# Mutations in a minibinder against a bacterial MmcQ-like protein

The target was a bacterial MmcQ-like protein.

Target sequence: MDIEEFRDYCLSLPLTEETTPFDETTLVYKIGGRMYACADMADFGWVAVKCDPDEALRLRERYPEVGEAWHFDKRHWNGIRTDGDLPEAFIREQIRNSYLLVVHRNVTPRSLRDEILRCIEKQGLSE

Starting binder sequence: QSIDDLSDEKLRKRIYFVLDSYSDDGNELTEKLIDAIFARIRRETYGLSKEEARRRIKEILKERGFERVGEKYIDKYILAN

A model of the two together, with the target as the first chain:
């Protein structure tokens, strides 16, 4: 998965916002104002995604391309190699799961979350 | 460059990014919370060295329930040069 494929997939998710919080090469993707994916354009070789803490540990044990997200809360975030042998469908699944996790667990208030969920229901999520 | 010279908008975005990356399930990131942390950082780090500012920012974040934010993360994402 290259940087353009990563950006295109994130932007395909309903109501996604792309941001660059440091005026440089750090891409941050948000839903309802909350981050679900982060990558560095200048050194694109992995992406940070949010993950259920137990699932994150299971994925790291199973896949050498999945590790701790350096400089993130390691309990909630995985780093996924984009330049390894992982299928693009697997990487897209991790991005999609992060997006949904953030919608369900982090987006507030409830009225905003419910609005986003209605959009997801109508549009579907790309695979 | 010192955070004293950073625009209010940019410093608020950095604070939000750090809090969001370390938020547990159900934690709200309200404007009131960001404003409170922003105001304390501006007031309590003005004119401090980078090392003193890092230590003070870590204390401020800890008092607000963000004790897991490490010093290197504060350096990279709040104090960045």
């Amino acid at each position: 998965m290259d940087i353009e494929e990563f950006r295109d997939y994130c932007l395909s998710l309903p109501l996604t916002e792309e941001t660059t919080p440091f005026d440089e090469t750090t891409l941050v993707y948000k839903i309802g104002g909350r981050m679900y994916a982060c990558a560095d354009m200048a050194d694109f070789g992995w992406v940070a995604v949010k993950c259920d803490p137990d699932e994150a540990l299971r994925l790291r044990e199973r896949y050498p391309e999945v590790g701790e997200a350096w400089h993130f809360d390691k309990r909630h975030w995985n780093g996924i190699r984009t330049d390894g042998d992982l299928p693009e469908a697997f990487i897209r699944e991790q991005i999609r799961n992060s997006y949904l996790l953030v919608v369900h667990r982090n987006v507030t208030p409830r009225s905003l979350r419910d609005e986003i969920l209605r959009c997801i229901e109508k549009q579907g999520l790309s695979e | 460059q010192s955070i004293d010279d950073l625009s209010d908008e940019k410093l608020r975005k950095r604070i939000y990014f750090v809090l969001d990356s370390y938020s547990d399930d159900g934690n709200e990131l309200t404007e009131k919370l960001i404003d409170a942390i922003f105001a304390r950082i501006r007031r309590e780090t003005y004119g401090l060295s980078k090392e003193e500012a890092r230590r003070r920012i870590k204390e401020i974040l800890k008092e607000r329930g963000f004790e897991r934010v490490g010093e290197k993360y504060i350096d990279k994402y709040i104090l960045a040069n």

All structures and binding effects here were computed, not measured, and await experimental confirmation.

## Round 1: Leu29

With proline introduced in place of Leu29, binding was predicted to weaken. Both side chains rested against target Arg34, but elsewhere in this binder loop Asp24 lost its salt bridge to target Arg75, while Glu28 gained a hydrogen bond to target Thr108. Proline's constrained backbone may have reshaped the loop. The starting design remained the running best.

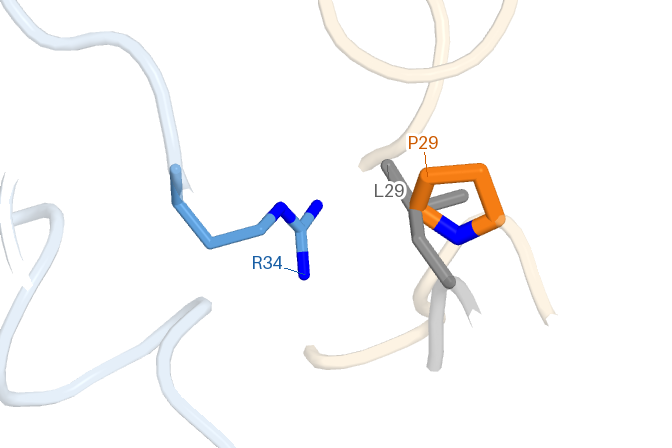
Proline (orange) in place of Leu29 (gray), with target Arg34 (blue). Throughout, dashed lines are the polar contacts of just the one model drawn; the text goes by what most predictions agree on, which may be fewer bonds.

## Round 2: Asp25

With glutamate engineered in place of Asp25, the binder was predicted to be an essentially unchanged partner. The longer loop residue still lay against target Arg105 but lost their salt bridge, and binder Tyr22 lost contact with target Phe72. These losses did not explain the even outcome. Asp25 was retained.

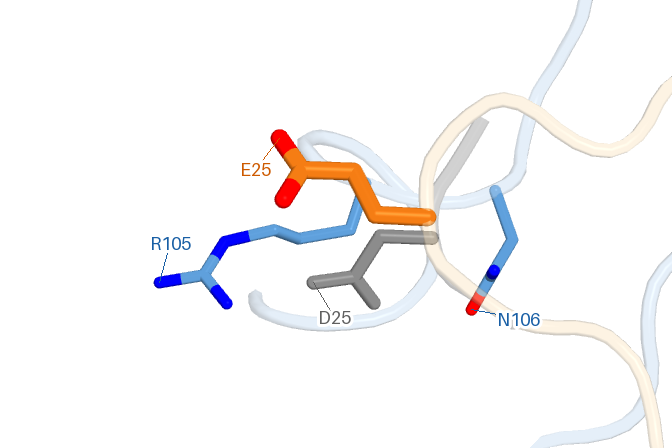
Glutamate in place of Asp25, with target Arg105 and Asn106.

## Round 3: Ser21 and Lys76

Against the running best, the variant with asparagine in place of Ser21 and leucine in place of Lys76 was predicted to bind far more weakly. Ser21, in helix 1, had touched target Phe72 and made a backbone hydrogen bond to target Trp77. Lys76, in helix 4, had leaned on target His71. The variant could not be placed reliably and was dropped, with neither mutation singled out.

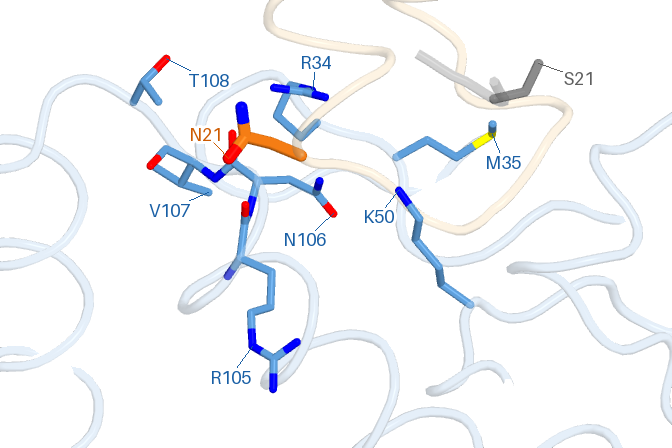
Asparagine in place of Ser21, overlaid on the earlier pose, with target residues including Arg34, Met35 and Arg105.

## Round 4: Tyr22 and Asp24

Proline in place of Tyr22, with glutamine in place of Asp24, was expected to weaken the complex greatly. Tyr22 had lain against target Phe72 and Asp73, and Asp24 had paired with target Arg75. No dependable binding arrangement emerged. Proline may have distorted helix 1 besides removing an aromatic ring, while glutamine removed a loop charge. Neither was kept.

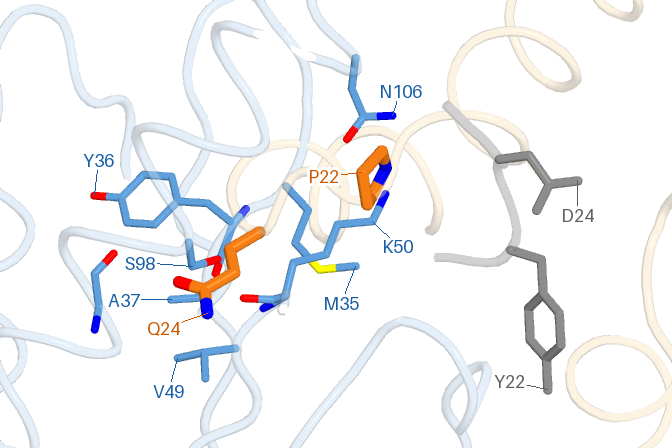
Proline and glutamine in place of Tyr22 and Asp24, overlaid on the earlier pose, with target residues including Met35, Tyr36 and Lys50.

## Round 5: Tyr22 and Asp24

Introducing alanine in place of Tyr22 and asparagine in place of Asp24 lowered predicted affinity. The variant's position on the target was uncertain, and it was set aside. Because alanine suits helices, the likelier cost was losing the ring beside target Phe72, the charge facing target Arg75, or both.

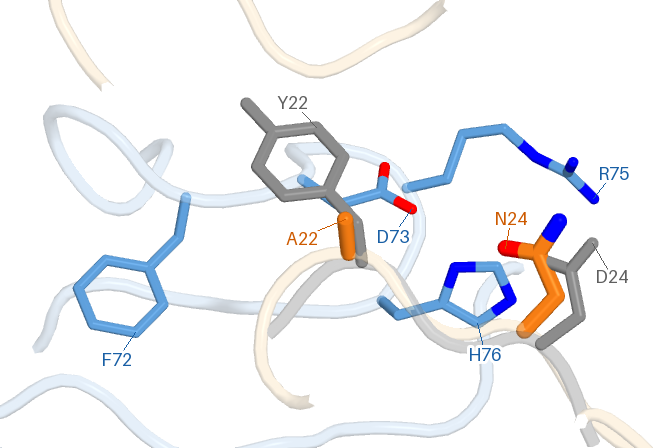
Alanine and asparagine in place of Tyr22 and Asp24, with target Phe72, Asp73, Arg75 and His76.

## Round 6: Asp20 and Ser21

The variant with glutamate in place of Asp20 and phenylalanine in place of Ser21 was predicted to engage the target much less strongly than the running best. From helix 1, Asp20 had formed a salt bridge with target Arg34 and a hydrogen bond to the backbone of target Met35. Larger side chains may have crowded this close fit, although no trustworthy complex was available to show it. Both were discarded.

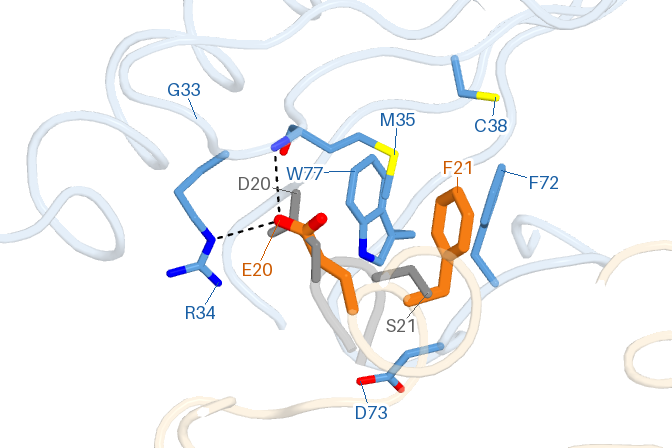
Glutamate and phenylalanine in place of Asp20 and Ser21, with target residues including Arg34, Met35 and Phe72.

## Round 7: Phe17 and Tyr22

With isoleucine introduced in place of Phe17 and arginine in place of Tyr22, binding was predicted to weaken sharply. Phe17 had reached from helix 1 into a hydrophobic patch of target Phe22, Val28, Met35, Cys38 and Phe72. The variant found no convincing placement and was rejected. Removing both aromatic rings probably left this surface poorly covered.

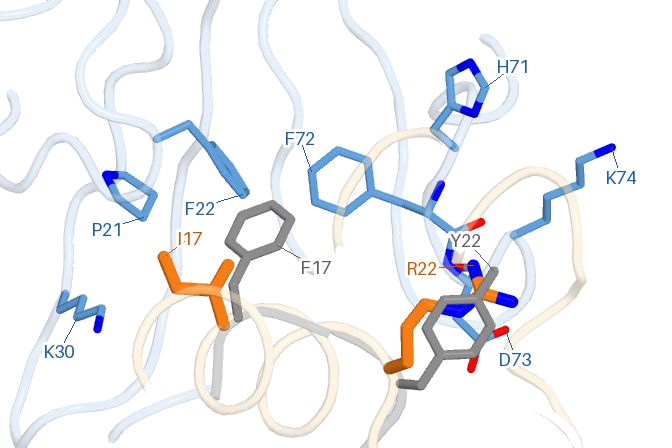
Isoleucine and arginine in place of Phe17 and Tyr22, overlaid on the earlier pose, with target residues including Phe22, His71 and Phe72.

## Round 8: Tyr22 and Tyr77

With arginine engineered in place of Tyr22 and tryptophan in place of Tyr77, the binder was predicted to be a far looser partner. Tyr77, in helix 4, had contacted target Phe22 and His71. The new contacts could not be assigned reliably. A charge beside target Phe72 or extra bulk on helix 4 could have been responsible, and neither mutation was kept.

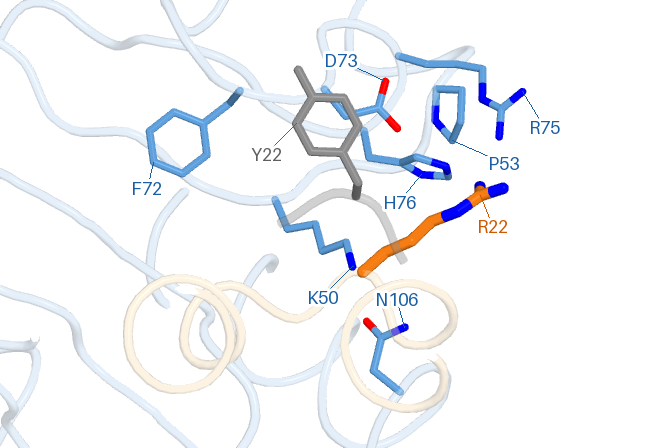
Arginine in place of Tyr22, overlaid on the earlier pose, with target residues including Phe72, Asp73 and Arg75.

## Round 9: Tyr77

Against the running best, the variant with methionine in place of Tyr77 was predicted to bind more tightly. Methionine only grazed target Phe22 and gave up target His71, but helix 1 gained contacts. Binder Phe17 reached target Pro21, binder Tyr22 met target His71, and the backbones of binder Ser21 and target Asp73 formed a hydrogen bond. Binder Ser23 lost its hydrogen bond to target Arg34. The slimmer, flexible side chain may have let helix 1 settle closer. This variant became the running best.

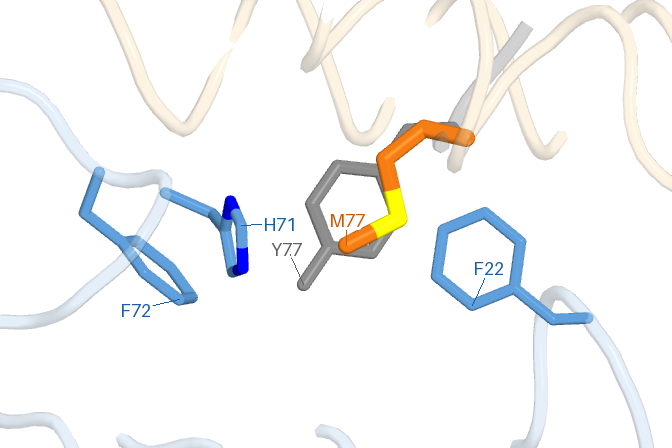
Methionine in place of Tyr77, with target Phe22, His71 and Phe72.

## Round 10: Asp24

Asparagine in place of Asp24 was expected to weaken the complex. In the running best, Asp24 sat near the similarly charged target Asp73. Asparagine removed that pairing and touched and hydrogen-bonded to target His76, while binder Ser23 gained a backbone hydrogen bond to target Lys50. These apparent gains did not explain the outcome, though binder Tyr22 did lose contact with target His71. Asp24 stayed.

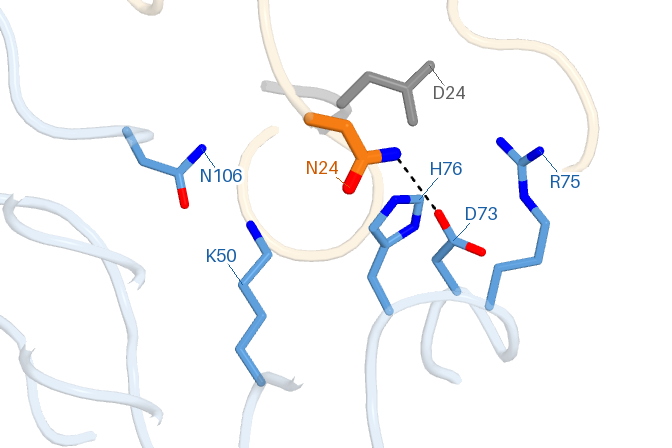
Asparagine in place of Asp24, with target residues including Lys50, Asp73 and His76.

## Round 11: Ser21 and Tyr22

Introducing alanine in place of Ser21 and phenylalanine in place of Tyr22 raised predicted affinity. Both positions kept their contacts, including backbone hydrogen bonds from position 21 to target Asp73 and Trp77, and binder Met77 gained contact with target His71. Shedding hydroxyl groups may have suited the nonpolar ring of target Phe72, and alanine may have steadied helix 1. Both mutations were carried forward, their separate contributions unknown.

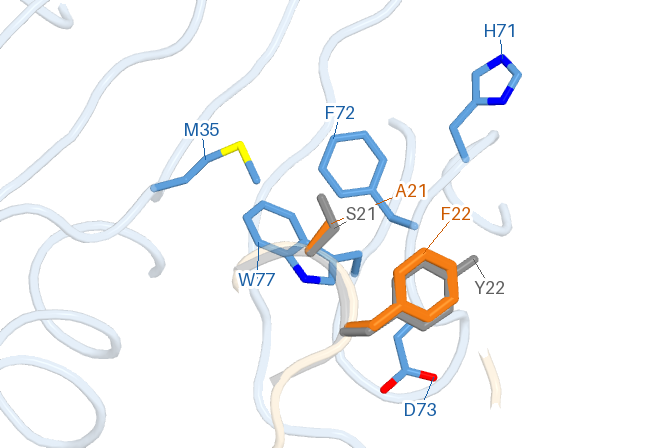
Alanine and phenylalanine in place of Ser21 and Tyr22, with target residues including His71, Phe72 and Trp77.

## Round 12: Tyr16 and Lys76

The variant with glutamine in place of Tyr16 and phenylalanine in place of Lys76 was predicted to engage the target less strongly than the running best. Tyr16, in helix 1, had covered target Gly33 and hydrogen-bonded to its backbone, whereas glutamine merely brushed target Lys30 and Gly33. Phenylalanine preserved the contact with target His71. The binder loop also lost hydrogen bonds to target Arg34 and Asn106. Losing tyrosine was a plausible but unisolated cause, and the pair was dropped.

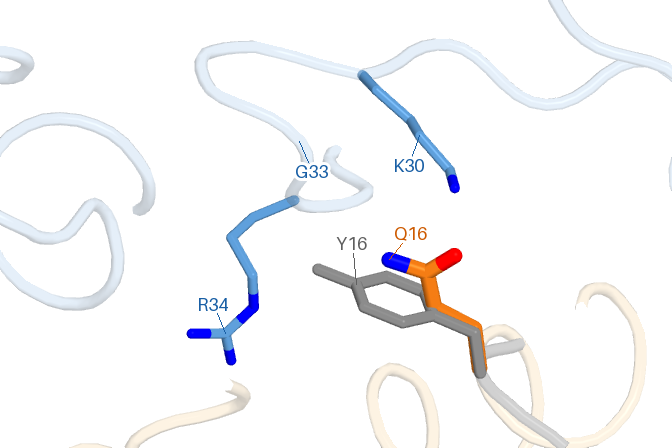
Glutamine in place of Tyr16, with target Lys30, Gly33 and Arg34.

## Round 13: Leu29

With valine introduced in place of Leu29, binding was predicted to weaken. The shorter side chain scarcely reached target Arg34, and binder Asp25 lost its packing against target Arg105 and its hydrogen bond to target Asn106. These losses apparently outweighed new hydrogen bonds from binder Arg14 to the target backbone and a salt bridge from binder Lys72 to target Asp40. Leucine was retained.

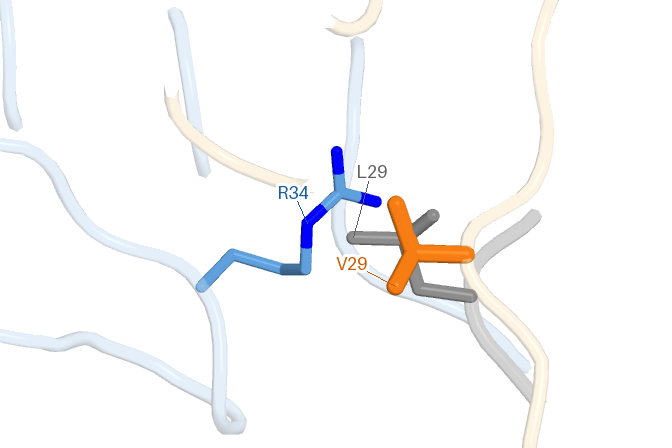
Valine in place of Leu29, with target Arg34.

## Round 14: Arg14 and Ala21

With phenylalanine engineered in place of Arg14 and histidine in place of Ala21, the binder was predicted to be a much looser partner. In helix 1, Arg14 had rested on target Phe22, and Ala21 on target Phe72. The variant had no well-defined placement and was discarded. Histidine may have been too large where the backbones met, although losing arginine could also have mattered.

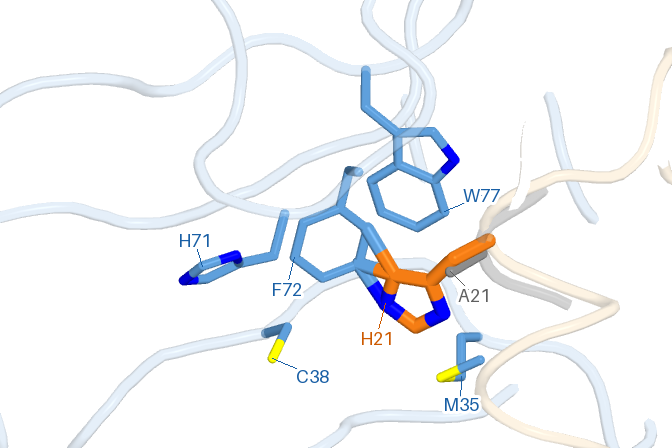
Histidine in place of Ala21, with target residues including Met35, Phe72 and Trp77.

## Round 15: Tyr73

Against the running best, the variant with serine in place of Tyr73 was predicted to bind more tightly. This helix 4 position kept its hydrogen bond to the backbone of target His71, but lost its packing there and a hydrogen bond to target Lys74. Binder Arg14 gained a hydrogen bond to the backbone of target Phe22, and binder Lys76 met that same residue, while binder Met77 left target Phe22 and His71. Reduced bulk may have let the helices reseat. Serine was carried forward.

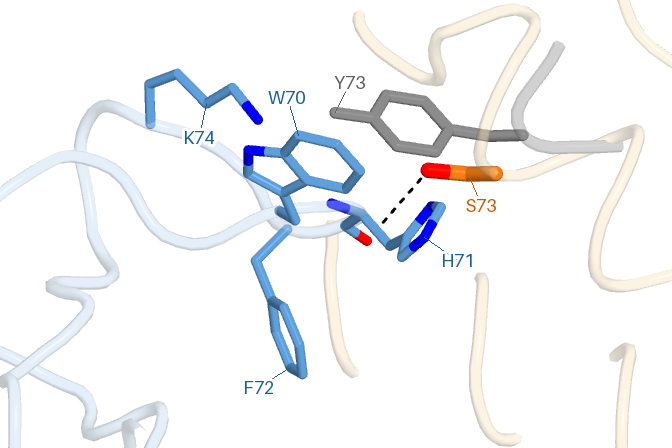
Serine in place of Tyr73, with target Trp70, His71, Phe72 and Lys74.

## Round 16: Val18 and Lys72

Leucine in place of Val18, with aspartate in place of Lys72, was expected to strengthen the complex. Neither residue at position 18, in helix 1, contacted the target consistently. In helix 4, aspartate hydrogen-bonded to target His71, which lysine had only skimmed, and binder Ser73 and Met77 closed against that histidine. Binder Ser23 regained its hydrogen bond to target Arg34, although those to target Phe22 and Asn106 disappeared. A closer fit around target His71, better packing within the binder, or both could have helped. Both mutations were kept.

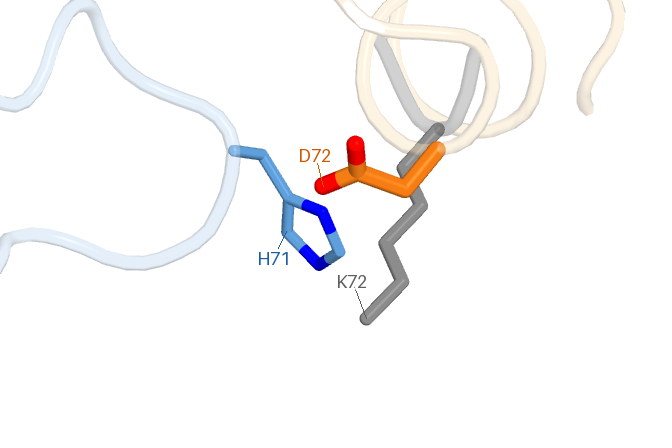
Aspartate in place of Lys72, with target His71.

## Final design

The round 16 variant was the best overall and was predicted to bind far more strongly than the starting design. It carried the new residues Leu18, Ala21, Phe22, Asp72, Ser73 and Met77.

Final binder sequence: QSIDDLSDEKLRKRIYFLLDAFSDDGNELTEKLIDAIFARIRRETYGLSKEEARRRIKEILKERGFERVGEDSIDKMILAN

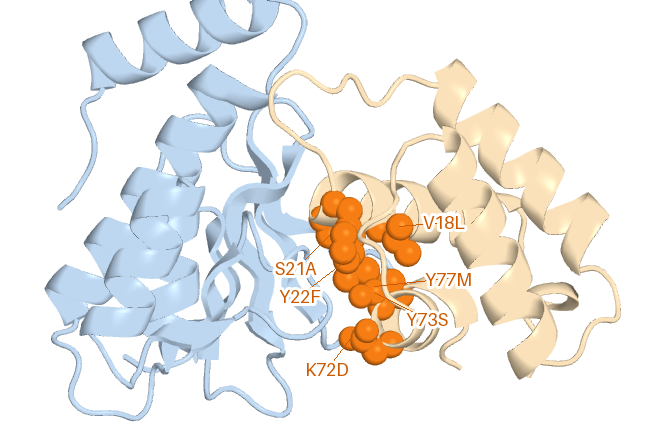
The final complex, with the target pale blue, the binder pale orange and side chains that differ from the start as orange spheres.

## What the predictions favored

In helix 1, the predictions favored aromatic side chains: binder Phe17 on the target's hydrophobic patch, binder Phe22 beside target His71 and Phe72, and binder Tyr16 bonded to target Gly33. They also favored a small residue at binder position 21 and a short acidic one at 20, facing target Arg34 and Met35. This evidence came from paired mutations.

In the binder loop, Leu29 against target Arg34 outperformed proline and valine, and Asp24 outperformed asparagine. Position 25, facing target Arg105, accepted either acidic residue. In helix 4, near target His71, serine at 73 and methionine at 77 each outperformed tyrosine, and hydrogen-bonding Asp72 was favored together with Leu18.

The changes to avoid, each seen only alongside another mutation, were larger side chains at binder positions 20 and 21 and the loss of aromatic rings at 16, 17 and 22.